Nanobody mutations at an interface with D,D-heptose 1,7-bisphosphate phosphatase

The target is D,D-heptose 1,7-bisphosphate phosphatase from a Patescibacteria bacterium, or possibly one domain of it. The site spans helices, strands and loops, and mixes hydrophobic side chains with charged ones.

Target sequence: MKYLLLDRDGTINIEKEYLSNPDQLEFCTGAVDGLKKLSDAGYIFFIVTNQSGIGHGIFTREDFNKCMNRLYEMLDKEGIKIESAEFCPHHRGQQCNCRKPMIGMWESLKQKYPELEPKECVMVGDKDTDVILGKNIGCTTFRILSKKWPNEERGDYLVEGLNEVADILLNL

Starting nanobody (VHH), 116 residues: EVQLVESGGGLVQAGGSLGLSCSASGLIFPKNNLGWYRQAPGKQREFVARIFYTGKTAYADTVKGRFTISRDNAKNTVYLQMNSLKPEDTAVYYCSSIDLLSGEYWGQGTLVTVSS

Co-folded model of the target and the binder:
């Protein structure tokens, strides 16, 4: 295992539905601890995130970019680096191949980083669609238990946060 | 405007060594992931090596142990040291950069020919 594919909202930062104000970003419990441990162990991180607020006209691409830059700054202060991000901007009613659990964001990432192999990848998220995406790719899946979303897809591992992902992957 | 310029290509005998470099301008170093790809005549472009902005590296199985990627952020330059070269390493070598929002940039390529 060398790579983490990370959901953003509800996995790294607290879910705030259509988050568009960078000042509202807050880390999930255990996220910094888990990502530090995994980074120190040599794991490489990518974000894959659905951002339908763009396609719904709730916020702009620029608003999303500002939130991503603020998240990178917050992570940087903790010594954590995300290598790059893929996102799906489409309206929920729009047909596309990139909105999770469809694999379009994975295909885009794989095109840019051909070295990524599913067997070396881990998908982590707090939604059923994250687990289904990981299964569609053929990688190891971690489901973060959600108090907000259905927990029907439990993944290869069911956890409460990124700190437990780190403990399992690192045999701690 | 982003520009990537490869250099260091040439003719080398099998078993020999060659160092490639790629100079970048218009990029926000160090916040990009740099890589090398190659394309042999009549074949698809294939991944060779990556160096992430964290310093972590990845290699294609066909070059692992023989090739080394490195970067010098002060010079805005990425390097590929190629040792124990084989005729099947003959290709045009391309430098690439991917930024944190997945913008992708390519150089023009430099030819490496490995003779028997």
């Amino acid at each position: 295992m060398k790579y983490l594919l990370l959901d953003r909202d509800g996995t790294i930062n607290i879910e705030k539905e259509y988050l568009s104000n960078p000042d509202q970003l807050e880390f999930c419990t255990g996220a910094v601890d888990g990502l530090k441990k995994l980074s120190d162990a040599g794991y490489i991180f990518f974000i894959v995130t659905n951002q339908s607020g763009i396609g719904h006209g709730i916020f702009t691409r620029e608003d999303f970019n500002k939130c991503m830059n603020r998240l990178y700054e917050m992570l940087d202060k903790e010594g954590i680096k995300i290598e790059s991000a893929e996102f799906c901007p489409h309206h929920r009613g729009q047909q596309c191949n990139c909105r999770k659990p469809m694999i379009g964001m994975w295909e885009s990432l794989k095109q840019k980083y051909p070295e990524l192999e599913p067997k070396e990848c881990v998908m982590v998220g707090d939604k059923d669609t994250d687990v289904i995406l990981g299964k569609n790719i053929g990688c190891t899946t971690f489901r973060i238990l959600s108090k907000k979303w259905p927990n029907e897809e439990r993944g290869d591992y069911l956890v409460e946060g990124l700190n437990e992902v780190a403990d399992i992957l690192l045999n701690l | 405007e982003v520009q990537l310029v490869e250099s260091g290509g040439g003719l080398v005998q099998a078993g020999g060594s060659l160092g490639l470099s790629c100079s970048a301008s218009g990029l926000i170093f160090p916040k990009n992931n740099l890589g090398w790809y190659r394309q042999a005549p009549g074949k698809q472009r294939e991944f060779v090596a990556r160096i992430f902005y964290t310093g972590k590296t990845a290699y294609a199985d066909t070059v692992k142990g023989r090739f080394t990627i490195s970067r010098d952020n002060a010079k805005n330059t990425v390097y590929l040291q190629m040792n124990s070269l084989k005729p099947e390493d003959t290709a045009v070598y391309y430098c690439s950069s991917i930024d944190l929002l997945s913008g992708e940039y390519w150089g023009q390529g430099t030819l490496v020919t490995v003779s028997s």

All structures and binding effects are computed, and none has been tested experimentally. Numbering runs sequentially along each chain and follows no antibody scheme.

At the start, the binder's CDR1 meets target E83 and Y113, while CDR2 extends from target I44 and K81 to E115. Framework Y37 and F47 rest on target P114, and CDR3 reaches target M68, Y72, A85 and K112. Each design is compared with its parent sequence, the best one up to that point.

After K31→R, N33→K, K56→N and L101→Y, the predicted affinity is lower. In the parent, N33 hydrogen-bonds to target Y113 and the E83 backbone, K56 lies against target G42 and I44, and L101 meets target N65 and M68. K31 has no stable partner. The variant cannot be placed reliably, so the loss is not traceable to one mutation.

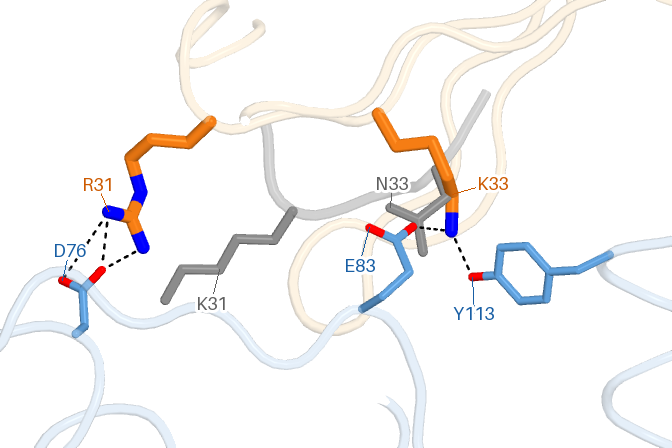
N33→K and K31→R near target D76, E83 and Y113, with old side chains gray, new ones orange and target residues blue. These views use one predicted model apiece and draw its polar contacts as dashes; the text counts only contacts that most of the models share.

With F52→Y, the binder's modelled hold is much tighter. The ring stays against target I44, E83 and Y113, loses contact with F46 and gains a hydrogen bond to E115. The added hydroxyl probably lets one residue serve both the hydrophobic patch and its acidic rim. This design becomes the parent sequence.

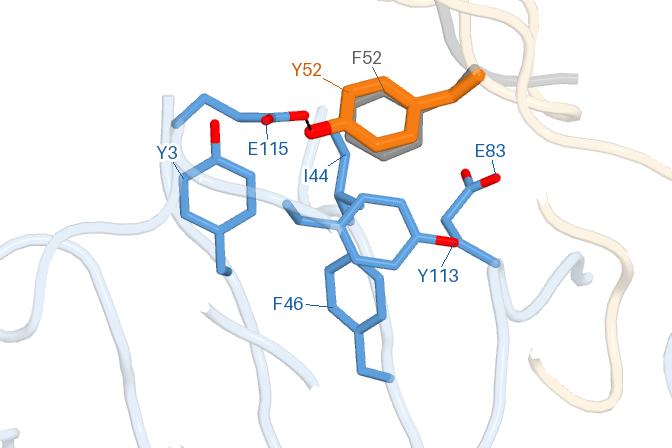
F52→Y among target Y3, I44, F46, E83, Y113 and E115.

The I98→W variant is predicted to underperform the parent sequence. Both side chains contact target K112 and Y113, but with tryptophan the binder shifts and its N33 loses hydrogen bonds to target E83 and Y113. The bulky indole appears to fit only at the expense of neighbouring contacts.

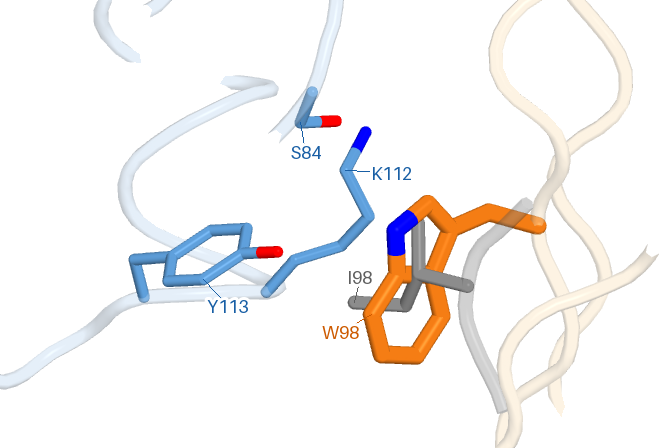
I98→W beside target S84, K112 and Y113.

After Y52→N, the computed affinity is much lower, and no dependable binding orientation emerges. Asparagine is probably too small to cover target I44 and Y113 while reaching E115, as tyrosine does.

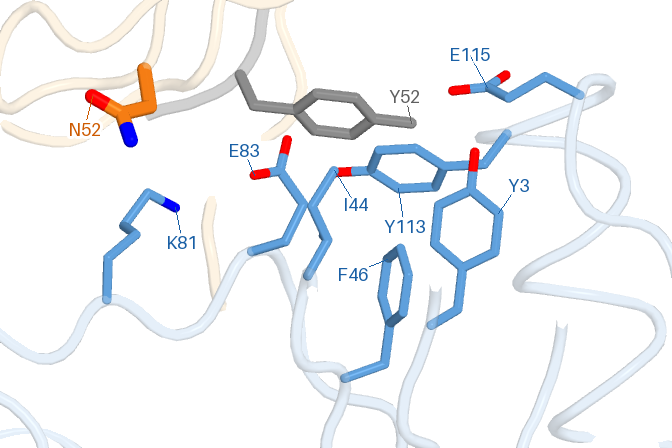
Y52→N with target I44, E83, Y113 and E115.

Combining R50→T, Y53→E, I98→V and S102→D makes the predicted hold much looser. The mutations remove R50's salt bridge to target E115, shrink the side chain against target K112 and Y113, and introduce acids near target E83 and E86. Charge repulsion is plausible, but the variant's placement is uncertain and the four effects cannot be separated.

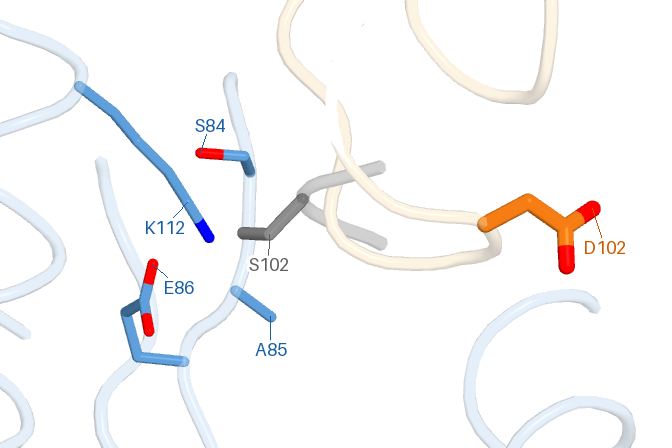
S102→D, with the variant overlaid on the parent's pose, near target S84, A85, E86 and K112.

The S102→P variant falls far short of the parent sequence in modelled binding. Serine hydrogen-bonds to target E86 and the A85 backbone, and through its own backbone to target K112. Proline lacks both a hydroxyl and an amide hydrogen and restricts the loop, which may explain why no reliable complex is found.

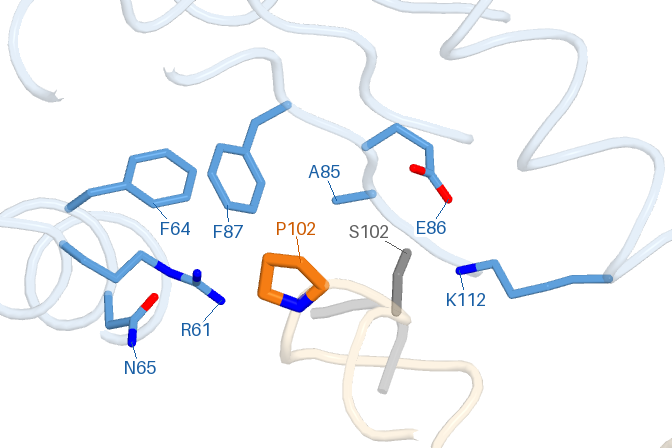
S102→P near target F64, A85, E86 and K112.

After L100→Y and E104→Q, the expected affinity is much higher. Y100 keeps leucine's contacts with target Y72 and A85 and adds packing and a hydrogen bond at N69. Residue 104 only grazes target Q111 and K112 in either form. Elsewhere, binder K31 gains a salt bridge to target D76, and Y52 a hydrogen bond to target Y3. Neither mutation can be credited alone, and both are carried forward.

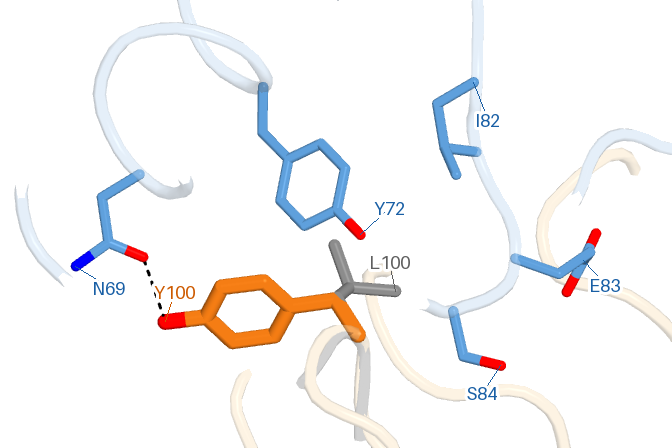
L100→Y beside target N69, Y72 and E83.

When I98→W is made in this new parent, the modelled hold is much looser. Isoleucine sits against target K112 and Y113, whereas the tryptophan variant has no well-defined position on the target. Excess bulk is again the likely cause.

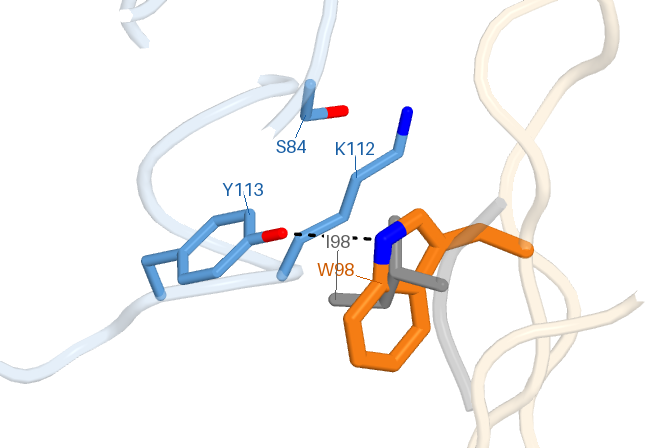
I98→W with target S84, K112 and Y113.

The variant carrying Y53→N and I98→L underperforms the parent sequence in predicted binding. N53 still touches target K81 but lacks the tyrosine's hydrogen bonds to target D76 and E83. L98 keeps the same partners as isoleucine, although binder N33 and Y37 lose their bonds to target Y113 and K112, respectively. Either mutation could be responsible.

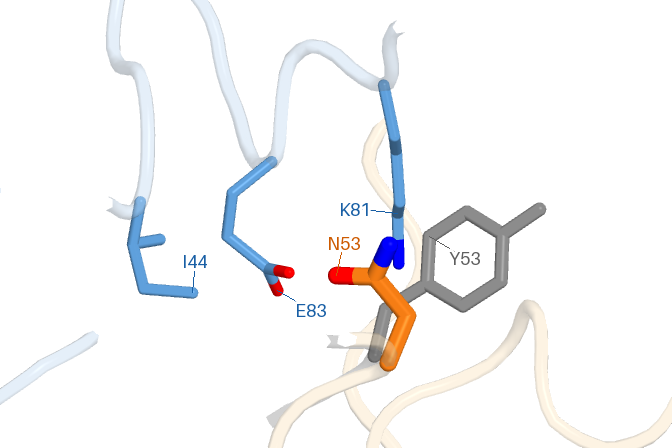
Y53→N near target I44, K81 and E83, with the parent overlaid on the new pose.

After R50→F, the predicted affinity is much lower, and the complex is poorly defined. Arginine forms a salt bridge with target E115, hydrogen-bonds to the K112 backbone and lies along Y113. A phenyl ring might replace the packing but can supply neither polar interaction.

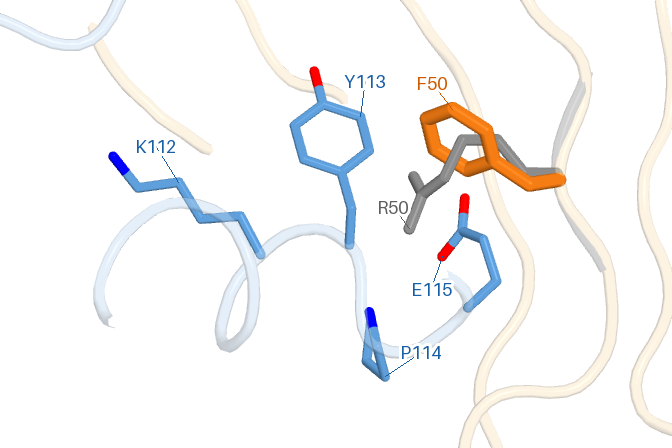
R50→F, with the variant overlaid on the parent's pose, near target K112, Y113, P114 and E115.

With Y53→I, the computed hold is tighter. Isoleucine gives up the hydrogen bond to target D76, keeps the K81 contact and the backbone bond to E83, and adds packing against E83. Binder N33 also gains a bond to E83. A compact hydrophobic fit may matter more here than reaching D76. The mutation is retained.

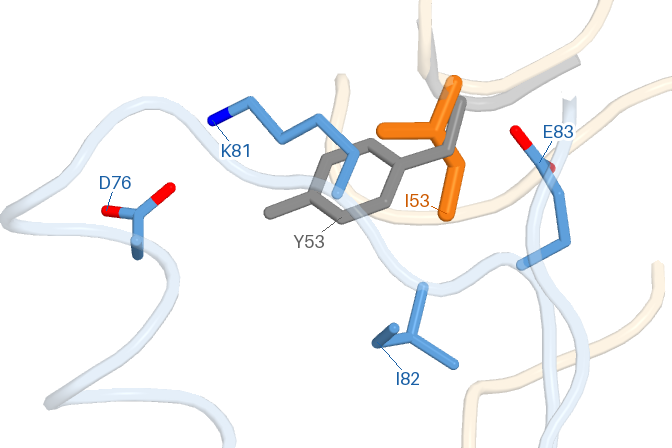
Y53→I beside target D76, K81, I82 and E83.

The L101→F variant roughly parallels the parent sequence in predicted binding and is not adopted. Leucine touches target M68, while phenylalanine also reaches N65 and N69. Binder Y100 loses its own packing on N69, so the two rings may simply trade contact.

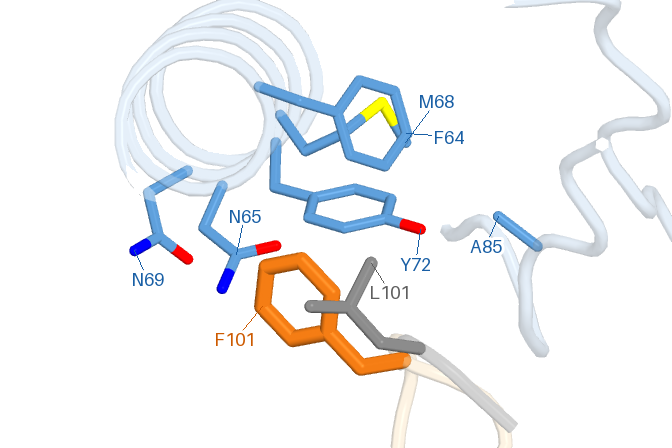
L101→F near target N65, M68, N69 and Y72.

After Y52→H, the modelled affinity is lower. Histidine remains against target I44 and E83 and hydrogen-bonds to E83, but it loses the bonds to Y3 and E115 and the packing on Y3 and Y113. The smaller ring seems unable to span this patch.

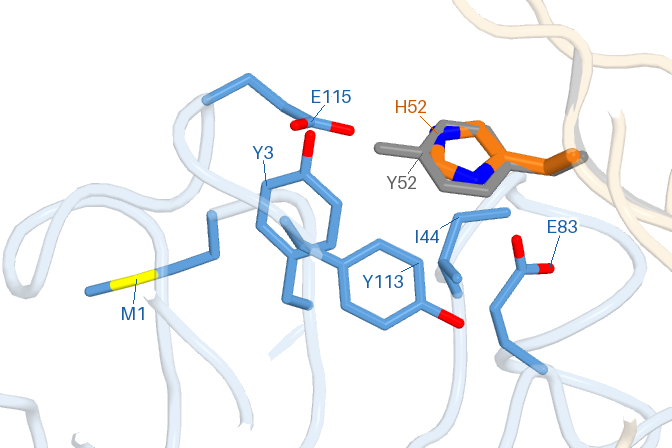
Y52→H among target Y3, I44, E83, Y113 and E115.

Together, N33→G, Y100→L, L101→F and G103→N tighten the predicted hold. Glycine gives up the hydrogen bonds to target E83 and Y113, and residue 103 has no lasting contact before or after. L100 releases target N69 but keeps its backbone bonds, while F101 now covers target N65, M68, N69 and Y72. A smaller residue 100 may leave room for the phenyl ring, although the contributions are not isolated. All four mutations enter the parent sequence.

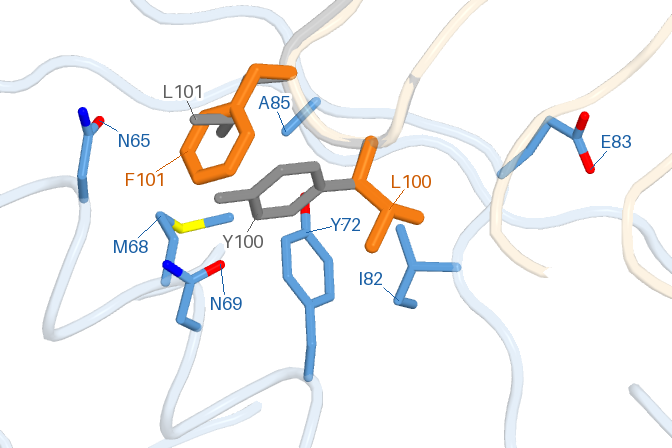
Y100→L and L101→F with target N65, M68, N69, Y72 and A85.

The variant with I53→R and I98→F is predicted to bind less well than the parent sequence. R53 adds a salt bridge to target D76 and a bond to the I82 backbone, and F98 stays against target K112 and Y113. These local contacts do not explain the decline, which may reflect binder F101 losing contact with target N69 and Y72.

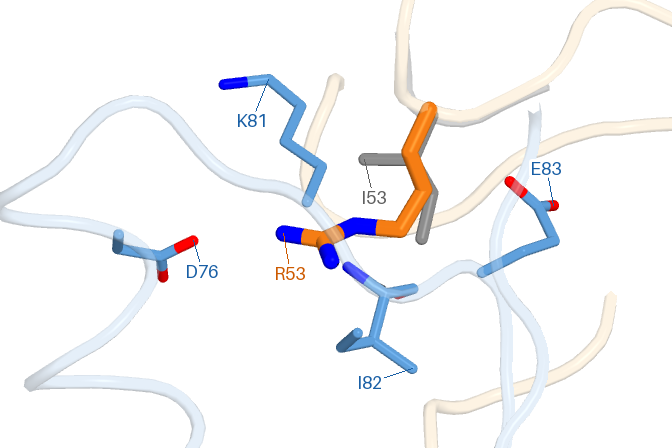
I53→R beside target D76, K81, I82 and E83.

After L100→H, the expected affinity is about the same, and the parent is kept. Histidine reproduces leucine's packing on target Y72 and its backbone hydrogen bonds to Y72 and A85, bonds that need no particular side chain.

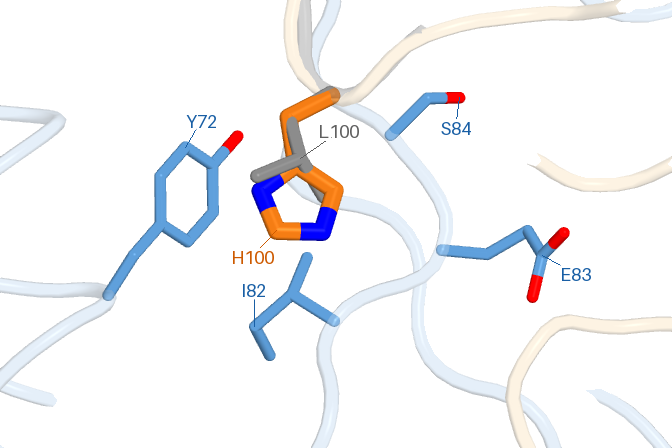
L100→H near target Y72, I82, E83 and S84.

With L100→I, the modelled hold is neither appreciably tighter nor looser, so leucine stays. The contacts with target Y72 and A85 persist, again suggesting a tolerant position.

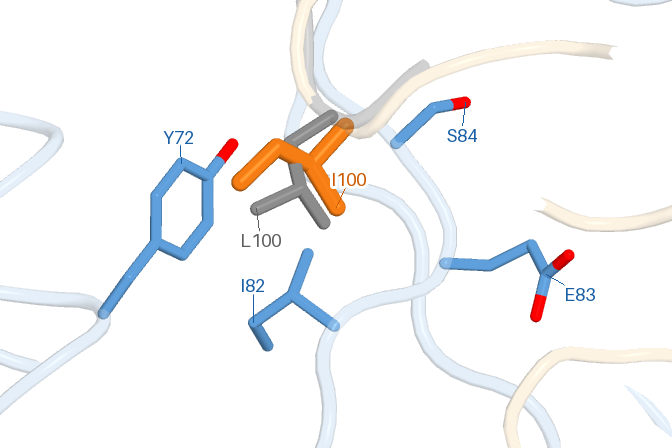
L100→I near target Y72, I82, E83 and S84.

The variant with R50→M and I98→F greatly underperforms the parent sequence in computed binding. Methionine keeps contact with target Y113 but loses the E115 salt bridge and the bond to the K112 backbone. F98 retains isoleucine's partners, while binder F101 again loses target N69 and Y72. The missing arginine interactions are a likely cause, though F98 may contribute.

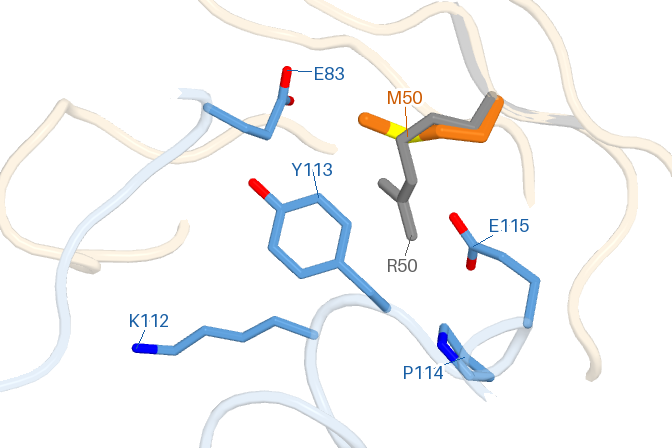
R50→M with target E83, K112, Y113, P114 and E115.

The best design overall carries N33→G, F52→Y, Y53→I, L101→F, G103→N and E104→Q, with position 100 back at leucine. It is predicted to bind far better than the starting nanobody, and its interface is modelled with confidence.

Final sequence: EVQLVESGGGLVQAGGSLGLSCSASGLIFPKNGLGWYRQAPGKQREFVARIYITGKTAYADTVKGRFTISRDNAKNTVYLQMNSLKPEDTAVYYCSSIDLFSNQYWGQGTLVTVSS

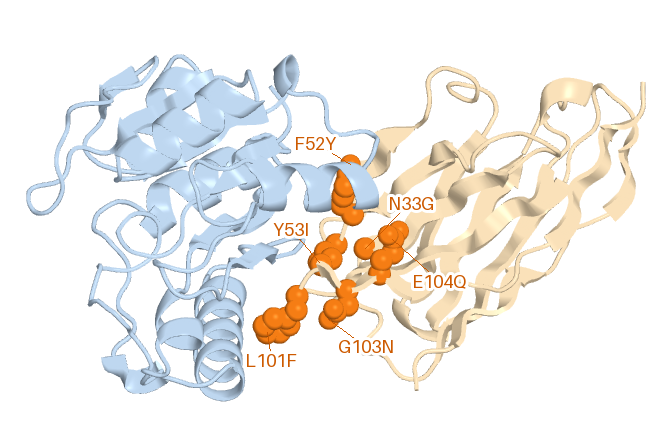
The final complex, with the target pale blue, the binder pale orange and side chains that differ from the start as orange spheres.

The predictions favor a binder that engages target Y113 and E115 through two CDR2 residues: arginine at 50 for the salt bridge, and tyrosine at 52 for ring packing and hydrogen bonds to target Y3 and E115. They favor compact, hydrophobic isoleucine at 53, against target K81 and E83, and at 98, against target K112 and Y113. Serine at 102 supplies hydrogen bonds to target E86 and K112. Position 100 appears to work largely through its backbone and accepts leucine, isoleucine or histidine. Phenylalanine at 101 covers the target helix from N65 to Y72 in the best design, although it brings no predicted gain alone beside Y100. Framework Y37 and F47 contact target P114 but are never varied.

The predictions disfavor replacing R50 with a neutral residue, shortening Y52, and placing tryptophan at 98 or proline at 102. Phenylalanine at 98 and acidic residues at 53 and 102 also look unfavorable, though that evidence comes only from combined mutations.